Designing an antibody Fv against a DUF3168 domain-containing protein

The site on this DUF3168 domain-containing protein from Verrucomicrobiaceae poses a mixed chemical problem. A helix displays leucine, valine and alanine, which offer nonpolar surface to bury, beside a stretch of histidine, glutamate and lysines, whose polar groups need either water or a partner. A binder has to accommodate both.

Target sequence: MDSIELLKWFVATVNAEGTLHELKGKIFPDVAQEGTDNPCLVYQLVSSVGEPTVDEGPARDGTLAYQIRIYGPSRKSANGLREAFRQKFEGMEPVAIGGGQIIEGSAWGELADTFDPGTKDYGALGVIEFHLRKR

Starting heavy-chain and light-chain variable domains: VH: QVQLKQSGPGLVQPGGSLSITCTVSGFPLTGTNDHWVRQSPGKGLEWLGVIIQLDVTFYNTPFTSRLSINKDNSKSQVFFKMNSLQSNDTAIYYCARMVYKGTDIDTYWGQGTLVTVSA VL: DIQMTQSPVILSVSPGERVSFSCRASQSISKPVHWYQQRTNGSPRLLIKYASTLDSGIPSRFSGSGSGTDFTLSINSVESEDIADYYCQQDYGYPYTFGAGTKLELK

Co-folded model of the target and the binder:
């Protein structure tokens, strides 16, 4: 499965979603860019699983899971954006993306709230799984 | 200090192509949003499109078939190309950079490029 | 697409007067509305961001307000240097859209 095409679609989709407008331009891999203040979103690949094909070569179906860390200036801000993210991405309908791939669906799981007392960042965490098929 | 410098004015024949290069100094290109806007007497300010991270682009609907925005991070350049120009595409074309800083934004504009499509 | 409707088209005032510029969005968009000043032969200059926050270096006579659909830019005492066109712009969603502008002129 080609994760760059999924990431291109993901970045485009978050930037275009009106209920997530506070995250526009502040979507980062792994760690937030220096000088970025809240709100922002950090994504990190935590699992990439293809369905094994012993006699057919590379997997045509797979699951990519990303940890999503949404930081806000308050608990209300961070958790509100996490809820808006869930409403946009959980249980999504199939959609075609680049590389001849289709997102068949998605699953969302909330993780713990976090707080960094040094930076005073309120974190709202979750995991989004995307279920992919290549045509 | 951030500066956006656009390539000079252009005269385009009907049906021709427009290319504008925006050179950005004082900022790394990575992680930024670079927009294109034009201004004409008939339509005022009109947003044309943007290139964001991962070279993802959004184009305003009327331009999707004829507009291409690309960038070269090693040269700190953003490229605007539009095909099939007609007289109503005569306008001043701007590149603009938006930098989001927490709950704040900074915007930086190029000097503008006058493009005339001769009848 | 979100339409931004500005009114009036022209404001004619005497120096020292208070003026207000109106901008109405075609749907509720919370606060990602920005105001720009454009002087003759100049590029647009950001004045107010997120409906009400002054950009750095903008004189305190400028102010902004609004949320949802109705947004206002105000100058509490107009000076001659304020002669310009003023535009509102939303970046709530793509495509971004501008109002048609309001011209400020002195009597």
């Amino acid at each position: 499965m080609d994760s760059i095409e999924l990431l291109k679609w993901f970045v485009a989709t978050v930037n275009a979603e009106g209920t997530l407008h506070e995250l526009k331009g502040k979507i980062f891999p792994d760690v937030a860019q220096e000088g970025t203040d809240n709100p922002c979103l950090v994504y990190q690949l935590v699992s990439s699983v293809g369905e094994p094909t012993v006699d057919e070569g590379p997997a045509r179906d797979g699951t990519l899971a990303y940890q999503i860390r949404i930081y806000g200036p308050s608990r209300k801000s961070a958790n509100g954006l996490r809820e808006a993210f869930r409403q946009k991405f959980e249980g999504m309908e199939p959609v075609a993306i680049g590389g001849g791939q289709i997102i068949e669906g998605s699953a969302w799981g909330e993780l713990a709230d976090t707080f960094d007392p040094g930076t005073k960042d309120y974190g709202a965490l979750g995991v989004i799984e995307f279920h992919l098929r290549k045509r | 200090q951030v500066q956006l410098k656009q390539s000079g004015p252009g005269l385009v024949q009907p049906g021709g192509s427009l290319s504008i290069t925006c050179t950005v100094s004082g900022f790394p290109l990575t992680g930024t949003n670079d927009h294109w806007v034009r201004q004409s007497p008939g339509k005022g300010l009109e947003w044309l499109g943007v290139i964001i991270q991962l070279d993802v682009t959004f184009y305003n609907t009327p331009f999707t078939s004829r507009l291409s925005i690309n960038k070269d991070n090693s040269k700190s350049q953003v490229f605007f190309k539009m095909n099939s120009l007609q007289s109503n595409d005569t306008a001043i074309y701007y590149c603009a950079r938006m930098v989001y800083k927490g709950t704040d934004i900074d915007t930086y504009w190029g000097q503008g490029t006058l493009v005339t499509v001769s009848a | 697409d979100i339409q931004m409707t500005q009114s009036p088209v022209i404001l004619s005032v005497s120096p020292g007067e208070r003026v207000s510029f109106s901008c109405r969005a075609s749907q509720s968009i919370s606060k990602p509305v920005h105001w720009y000043q454009q002087r003759t032969n100049g590029s647009p200059r950001l004045l107010i961001k997120y409906a009400s926050t002054l950009d750095s270096g903008i004189p305190s006579r400028f102010s902004g307000s609004g949320s949802g659909t109705d947004f206002t830019l105000s100058i509490n005492s107009v000076e001659s240097e304020d002669i310009a066109d003023y535009y509102c712009q939303q970046d709530y969603g793509y495509p971004y859209t501008f109002g048609a502008g309001t011209k400020l002129e002195l009597k």

Residues are numbered sequentially along each chain, not by an antibody convention. All structures and outcomes here are computed, and none has been confirmed by experiment. Each design is compared with the working design, meaning the best one so far.

1. Heavy-chain Ile52, in CDR-H2, rests against target Asn15. Is the Ile52→His design predicted to lose affinity? Yes, the predicted loss is large, and isoleucine stays. No reliable binding arrangement emerges, so the new contacts are unknown. A flat, polar ring may fit poorly where a branched hydrocarbon meets the helix.

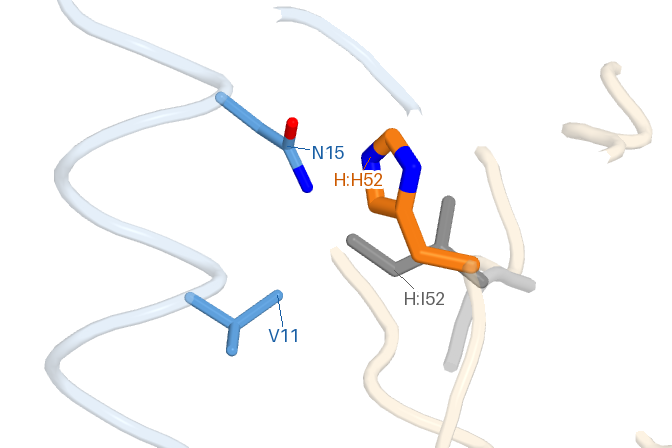
Heavy-chain Ile52→His beside target Val11 and Asn15, with the old side chain in gray, the new one in orange and target residues in blue. The close-ups each come from a single predicted structure, whose polar contacts are dashed; some don't hold up in repeat predictions, and the text doesn't count them.

2. Light-chain Tyr92, in CDR-L3, lies against target Gly18. Does Tyr92→Gly make a better binder, a worse one or an equivalent one? A worse one, by prediction, so the change is dropped. The modelled complex is too uncertain to show contacts. Target Gly18 leaves backbone exposed for a ring to cover, and removing the ring plausibly gives up that cover while loosening the binder's loop.

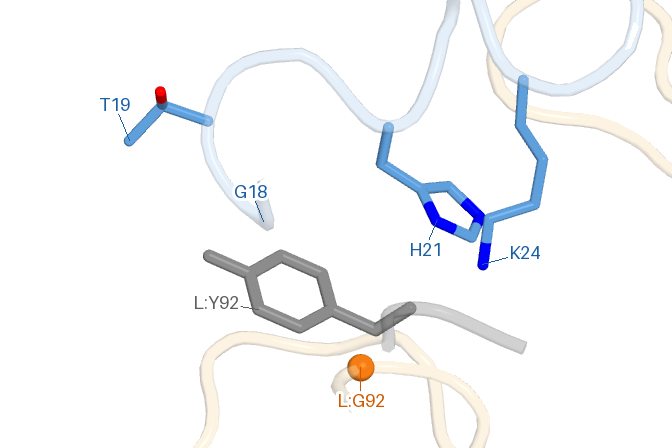
Light-chain Tyr92→Gly with target Gly18, Thr19, His21 and Lys24.

3. Light-chain Val33, in CDR-L1, has no consistent contact with the target. If only changes that improve binding are worth keeping, does Val33→Leu qualify? It does: predicted binding goes up, and this becomes the working design. Leucine makes no consistent contact either, but the interface changes elsewhere. Light-chain Tyr50 and the backbone of light-chain Asp91 gain hydrogen bonds to target His21, and heavy-chain Thr103 meets target Glu22. Heavy-chain Tyr100 leaves target Gly25 and Lys26, and heavy-chain Gly102 loses its backbone bond to that lysine. Leucine probably acts indirectly, by adjusting how the neighboring loops sit.

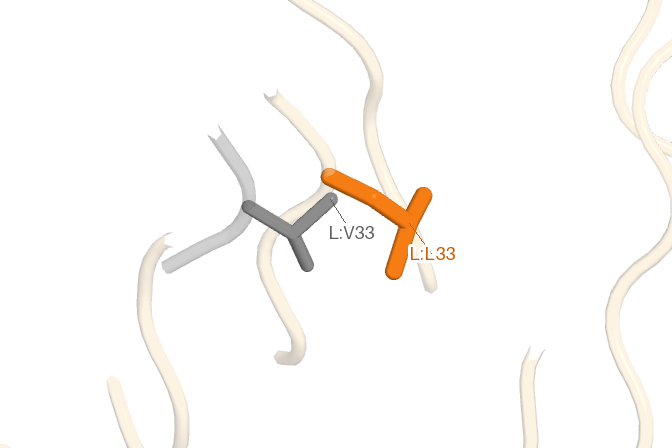
Light-chain Val33→Leu, with no target residue near enough to be drawn.

4. Heavy-chain Tyr100, in CDR-H3, now presses against target His21 and Lys24. Does Tyr100→Ser represent an improvement in binding? No, it is a large predicted regression, and tyrosine stays. Serine only grazes target Thr36. Both light-chain hydrogen bonds to target His21 disappear, as does the contact of heavy-chain Leu54 with target Val11. Serine seems too short to replace a ring that helps seat the wider interface.

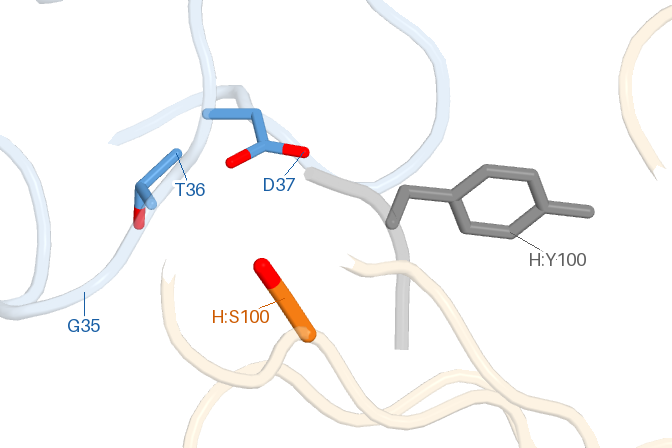
Heavy-chain Tyr100→Ser with target Gly35, Thr36 and Asp37, the old binder superimposed on the new pose.

5. Heavy-chain Val56, in CDR-H2, touches Lys8 and Ala12 on the target helix. Would Val56→Ile be a gain or a loss for binding? A predicted gain, and it is carried forward. Isoleucine keeps both contacts and also reaches target Val11. Its extra carbon likely buries more nonpolar surface while preserving valine's branching next to the backbone.

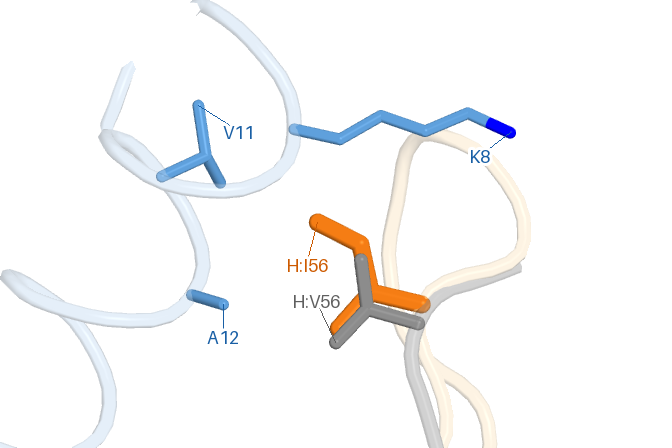
Heavy-chain Val56→Ile with target Lys8, Val11 and Ala12.

6. Heavy-chain Tyr100 still contacts target His21 and Lys24. After Tyr100→Leu, how well is the antibody expected to bind? Probably less well than before, so the working design stands. Leucine keeps target Lys24 but misses His21. Heavy-chain Thr103 loses target Glu22, although light-chain Asp91 gains a backbone hydrogen bond to target Lys24. Taken with the serine result, this suggests that nonpolar bulk does part of the job and the longer aromatic side chain does more.

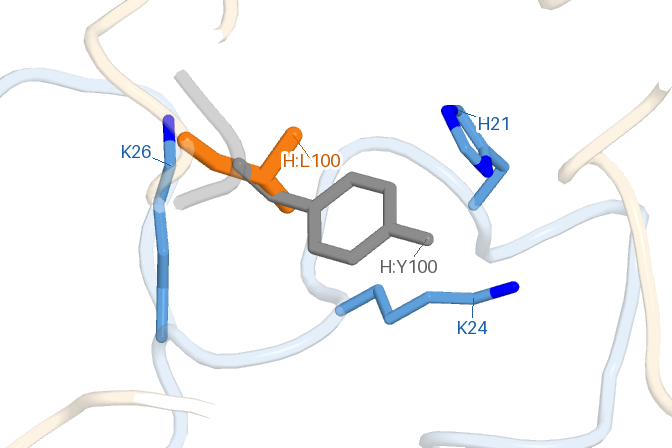
Heavy-chain Tyr100→Leu with target His21, Lys24 and Lys26.

7. Light-chain Tyr50, in CDR-L2, lies against target His21 and hydrogen-bonds to it. Light-chain Tyr94, in CDR-L3, hydrogen-bonds to target Asn15 and touches Ala16. Does a design with both Tyr50→Gly and Tyr94→Val lose affinity? Yes, predicted affinity falls, and neither change is kept. Glycine makes no lasting contact, and valine retains only target Ala16. Target His21 also loses heavy-chain Tyr100 and the backbone bond from light-chain Asp91, which moves to target Lys24, while heavy-chain Thr103 leaves target Glu22. The smaller residues probably leave polar groups less well covered, but the cost cannot be divided between them.

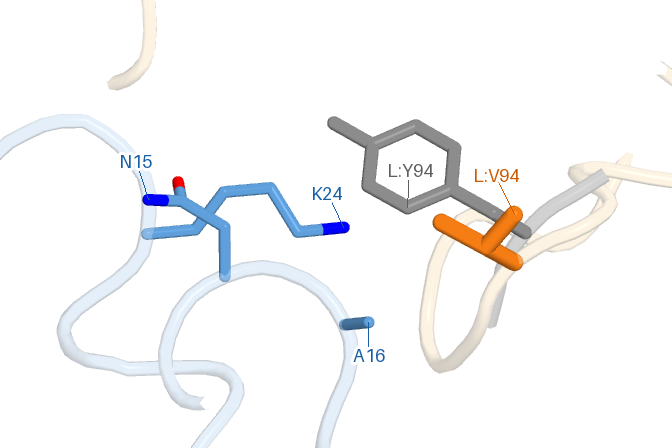
Light-chain Tyr94→Val with target Asn15, Ala16 and Lys24.

8. Heavy-chain Leu54, in CDR-H2, nestles against target Leu7 and Val11. Is the Leu54→Pro design a better, worse or equivalent binder? It is predicted to be far worse and is set aside. Proline has no stable target contact, and the antibody shifts. Heavy-chain Ile52 loses target Asn15, and heavy-chain Gln53 and Ile56 lose target Val11, while new contacts form with target Lys8, Gly25 and Pro29. Proline likely both removes a hydrophobic anchor and distorts the loop.

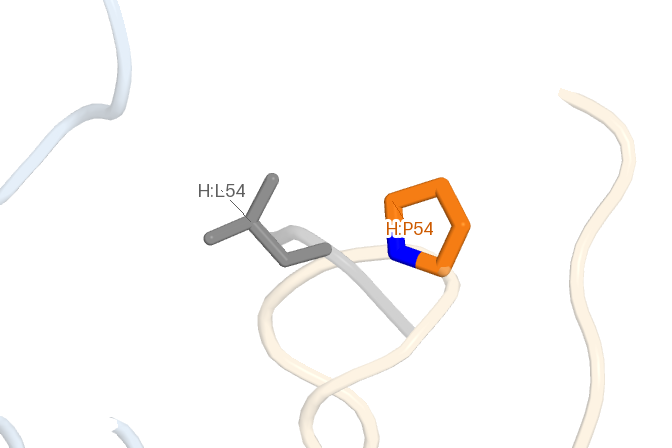
Heavy-chain Leu54→Pro, the old binder superimposed on the new pose, with no target residue near enough to be drawn.

9. Heavy-chain Asn33, in CDR-H1, just brushes target Gly25, and heavy-chain Lys101, in CDR-H3, scarcely reaches target Lys26. With a budget only for improved binders, does Asn33→Thr plus Lys101→Arg qualify? It qualifies: computed binding rises, and both changes enter the working design. Threonine has no consistent target contact, and arginine still only skims target Lys26. However, heavy-chain Thr30 gains a hydrogen bond to target Gln33. A subtle rearrangement of CDR-H1 could be responsible, though this design alone cannot credit either change.

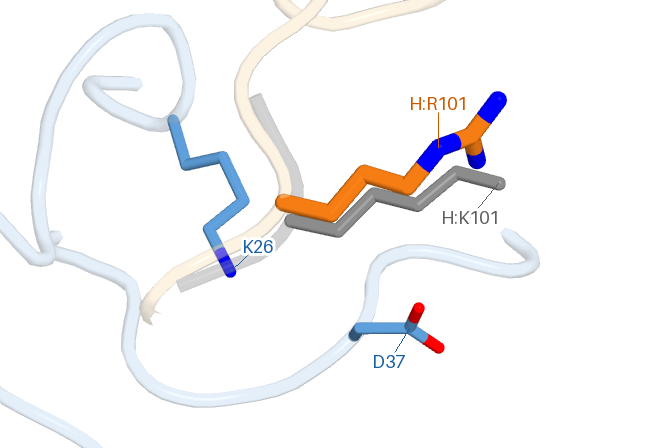
Heavy-chain Lys101→Arg with target Lys26 and Asp37.

10. Light-chain Tyr94 hydrogen-bonds to target Asn15 and rests on Ala16. Does Tyr94→His improve binding? No, the prediction is a large regression, so tyrosine remains. Histidine keeps target Ala16 but not Asn15. The bond from heavy-chain Thr30 to target Gln33 is lost, while heavy-chain Arg101 gains a salt bridge to target Asp37. Like valine, histidine may lack tyrosine's reach, although the contacts do not explain why this loss is so severe.

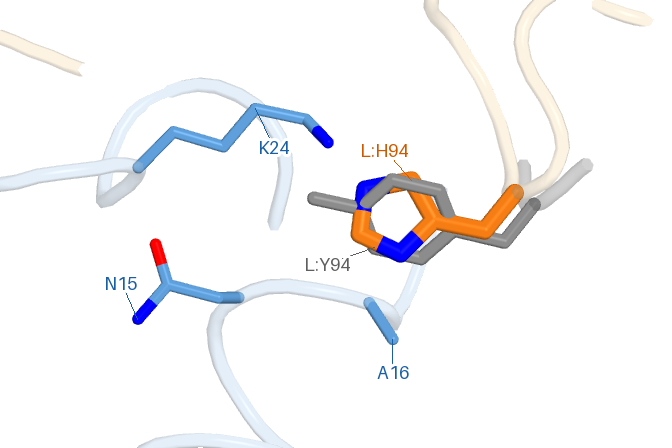
Light-chain Tyr94→His with target Asn15, Ala16 and Lys24.

11. Heavy-chain Ile56 covers target Lys8, Val11 and Ala12. Would Ile56→Leu be a gain or a loss for binding? A predicted loss, and isoleucine is retained. Leucine touches the same residues. Elsewhere, light-chain Tyr96 loses its hydrogen bond to target Lys24, and heavy-chain Gln53 meets target Gly25. The local contacts do not explain the result, but branching next to the backbone, shared by valine and isoleucine, may give a better fit.

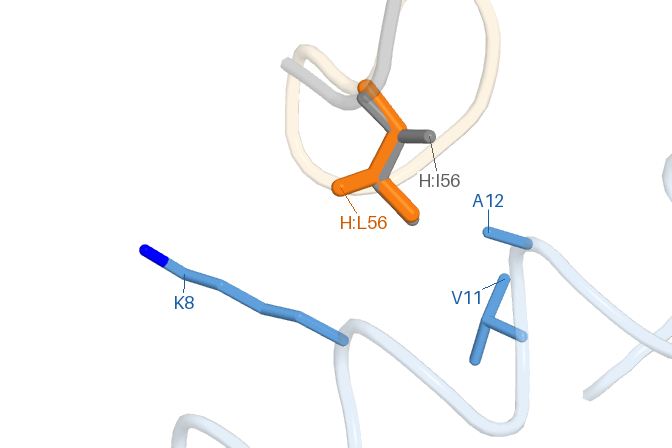
Heavy-chain Ile56→Leu with target Lys8, Val11 and Ala12.

12. Heavy-chain Leu54 contacts target Leu7 and Val11, and light-chain Tyr50 touches and hydrogen-bonds to target His21. After Leu54→Met and Tyr50→Asn together, how well is the antibody expected to bind? Probably less well, and both changes are dropped. Methionine keeps leucine's contacts and adds target Lys8, whereas asparagine makes no lasting contact. Target His21 also loses heavy-chain Tyr100 and its bond to light-chain Asp91, and target Gln33 loses heavy-chain Thr30. New contacts with target Lys26 and Asn15 do not compensate. Disruption around target His21 is a plausible cause, but neither change is tested alone.

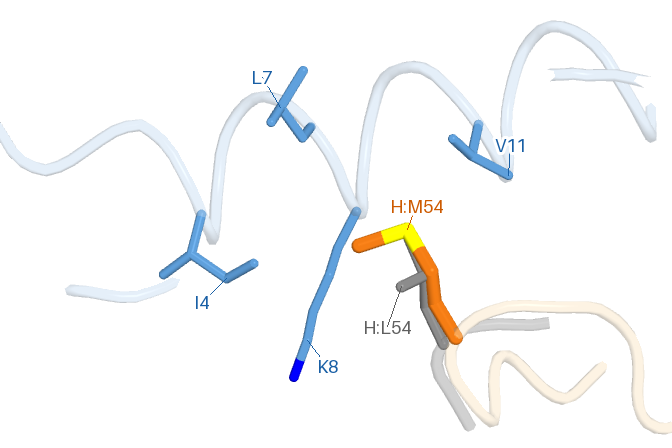
Heavy-chain Leu54→Met with target Ile4, Leu7, Lys8 and Val11.

13. Light-chain Tyr96, in CDR-L3, hydrogen-bonds to target Lys24. Does the Tyr96→Asp design lose affinity? No, it gains predicted affinity and becomes the working design. The new aspartate has no consistent target contact. Instead, light-chain Asp91 forms a salt bridge and a backbone hydrogen bond with target Lys24, giving up its packing against His21. Light-chain Tyr94 trades its hydrogen bond to target Asn15 for close packing. Replacing the bulky ring with a small acid may let the lysine settle into a more negative environment.

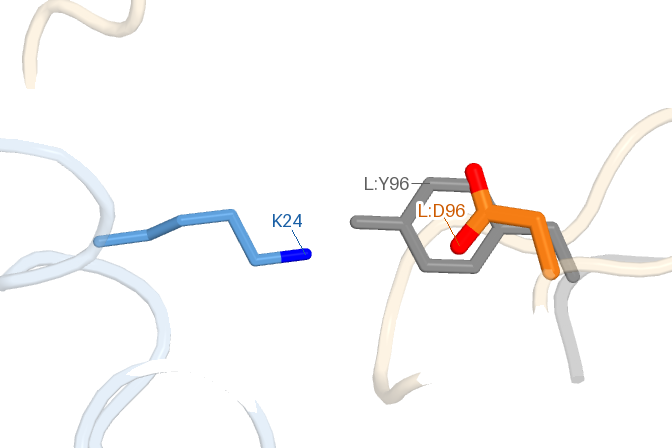
Light-chain Tyr96→Asp with target Lys24.

14. Heavy-chain Arg101 makes only glancing contact with target Lys26 and Asn38. Does Arg101→Lys give a better, worse or equivalent binder? About equivalent, by prediction, so arginine stays. Lysine brushes the same residues and target Asp37, and either positive side chain seems acceptable at this edge. This reversal points to heavy-chain Asn33→Thr as the likelier source of the gain in design 9.

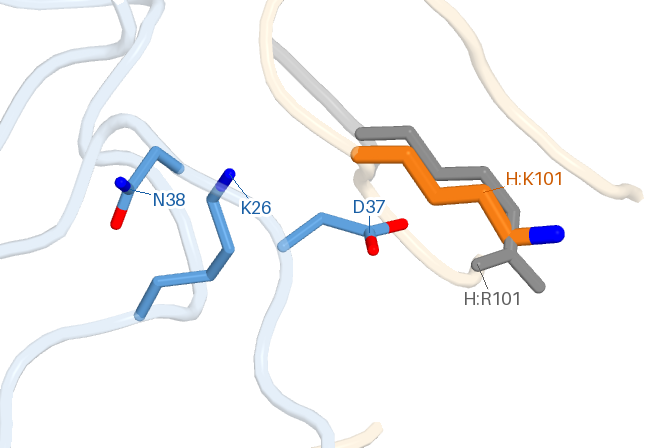
Heavy-chain Arg101→Lys with target Lys26, Asp37 and Asn38.

The best overall is design 13, which carries heavy-chain Asn33→Thr, Val56→Ile and Lys101→Arg with light-chain Val33→Leu and Tyr96→Asp. It is predicted to bind far better than the starting antibody, and its interface is modelled with confidence.

Final sequences: VH: QVQLKQSGPGLVQPGGSLSITCTVSGFPLTGTTDHWVRQSPGKGLEWLGVIIQLDITFYNTPFTSRLSINKDNSKSQVFFKMNSLQSNDTAIYYCARMVYRGTDIDTYWGQGTLVTVSA VL: DIQMTQSPVILSVSPGERVSFSCRASQSISKPLHWYQQRTNGSPRLLIKYASTLDSGIPSRFSGSGSGTDFTLSINSVESEDIADYYCQQDYGYPDTFGAGTKLELK

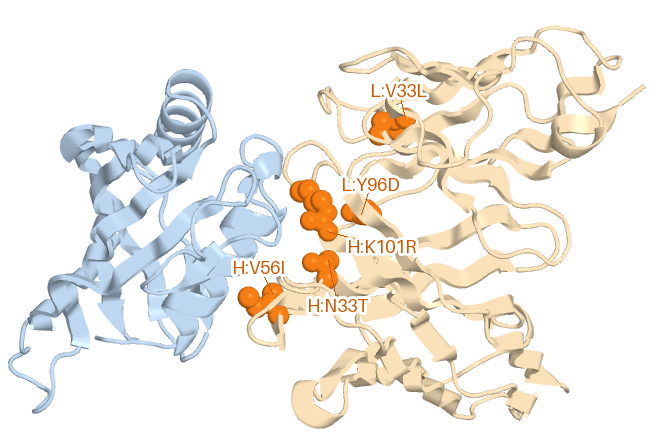
The whole final complex, with the target in pale blue, the binder in pale orange and side chains that differ from the start as orange spheres.

Against the target helix, the predictions favor a closely fitted nonpolar CDR-H2. Heavy-chain Leu54 covers target Leu7 and Val11, heavy-chain Ile52 meets target Asn15, and isoleucine is preferred to valine or leucine at heavy-chain position 56. Heavy-chain Phe58 covers target Ala12 and Ala16, and heavy-chain Gln53 hydrogen-bonds to the backbone of target Ile27, though neither is varied here.

From target Asn15 to Lys24, the predictions favor tyrosines and an acidic partner for the lysine. Heavy-chain Tyr100 and light-chain Tyr50 flank target His21, although the latter is changed only in pairs. Light-chain Tyr92 covers target Gly18, light-chain Tyr94 spans target Asn15, Ala16 and Lys24, and light-chain Asp91 pairs with that lysine. Light-chain Leu33 and Asp96, and probably heavy-chain Thr33, appear to help indirectly, while heavy-chain position 101 accepts lysine or arginine. The predictions argue against shrinking these tyrosines, or placing histidine at heavy-chain position 52 or proline at heavy-chain position 54.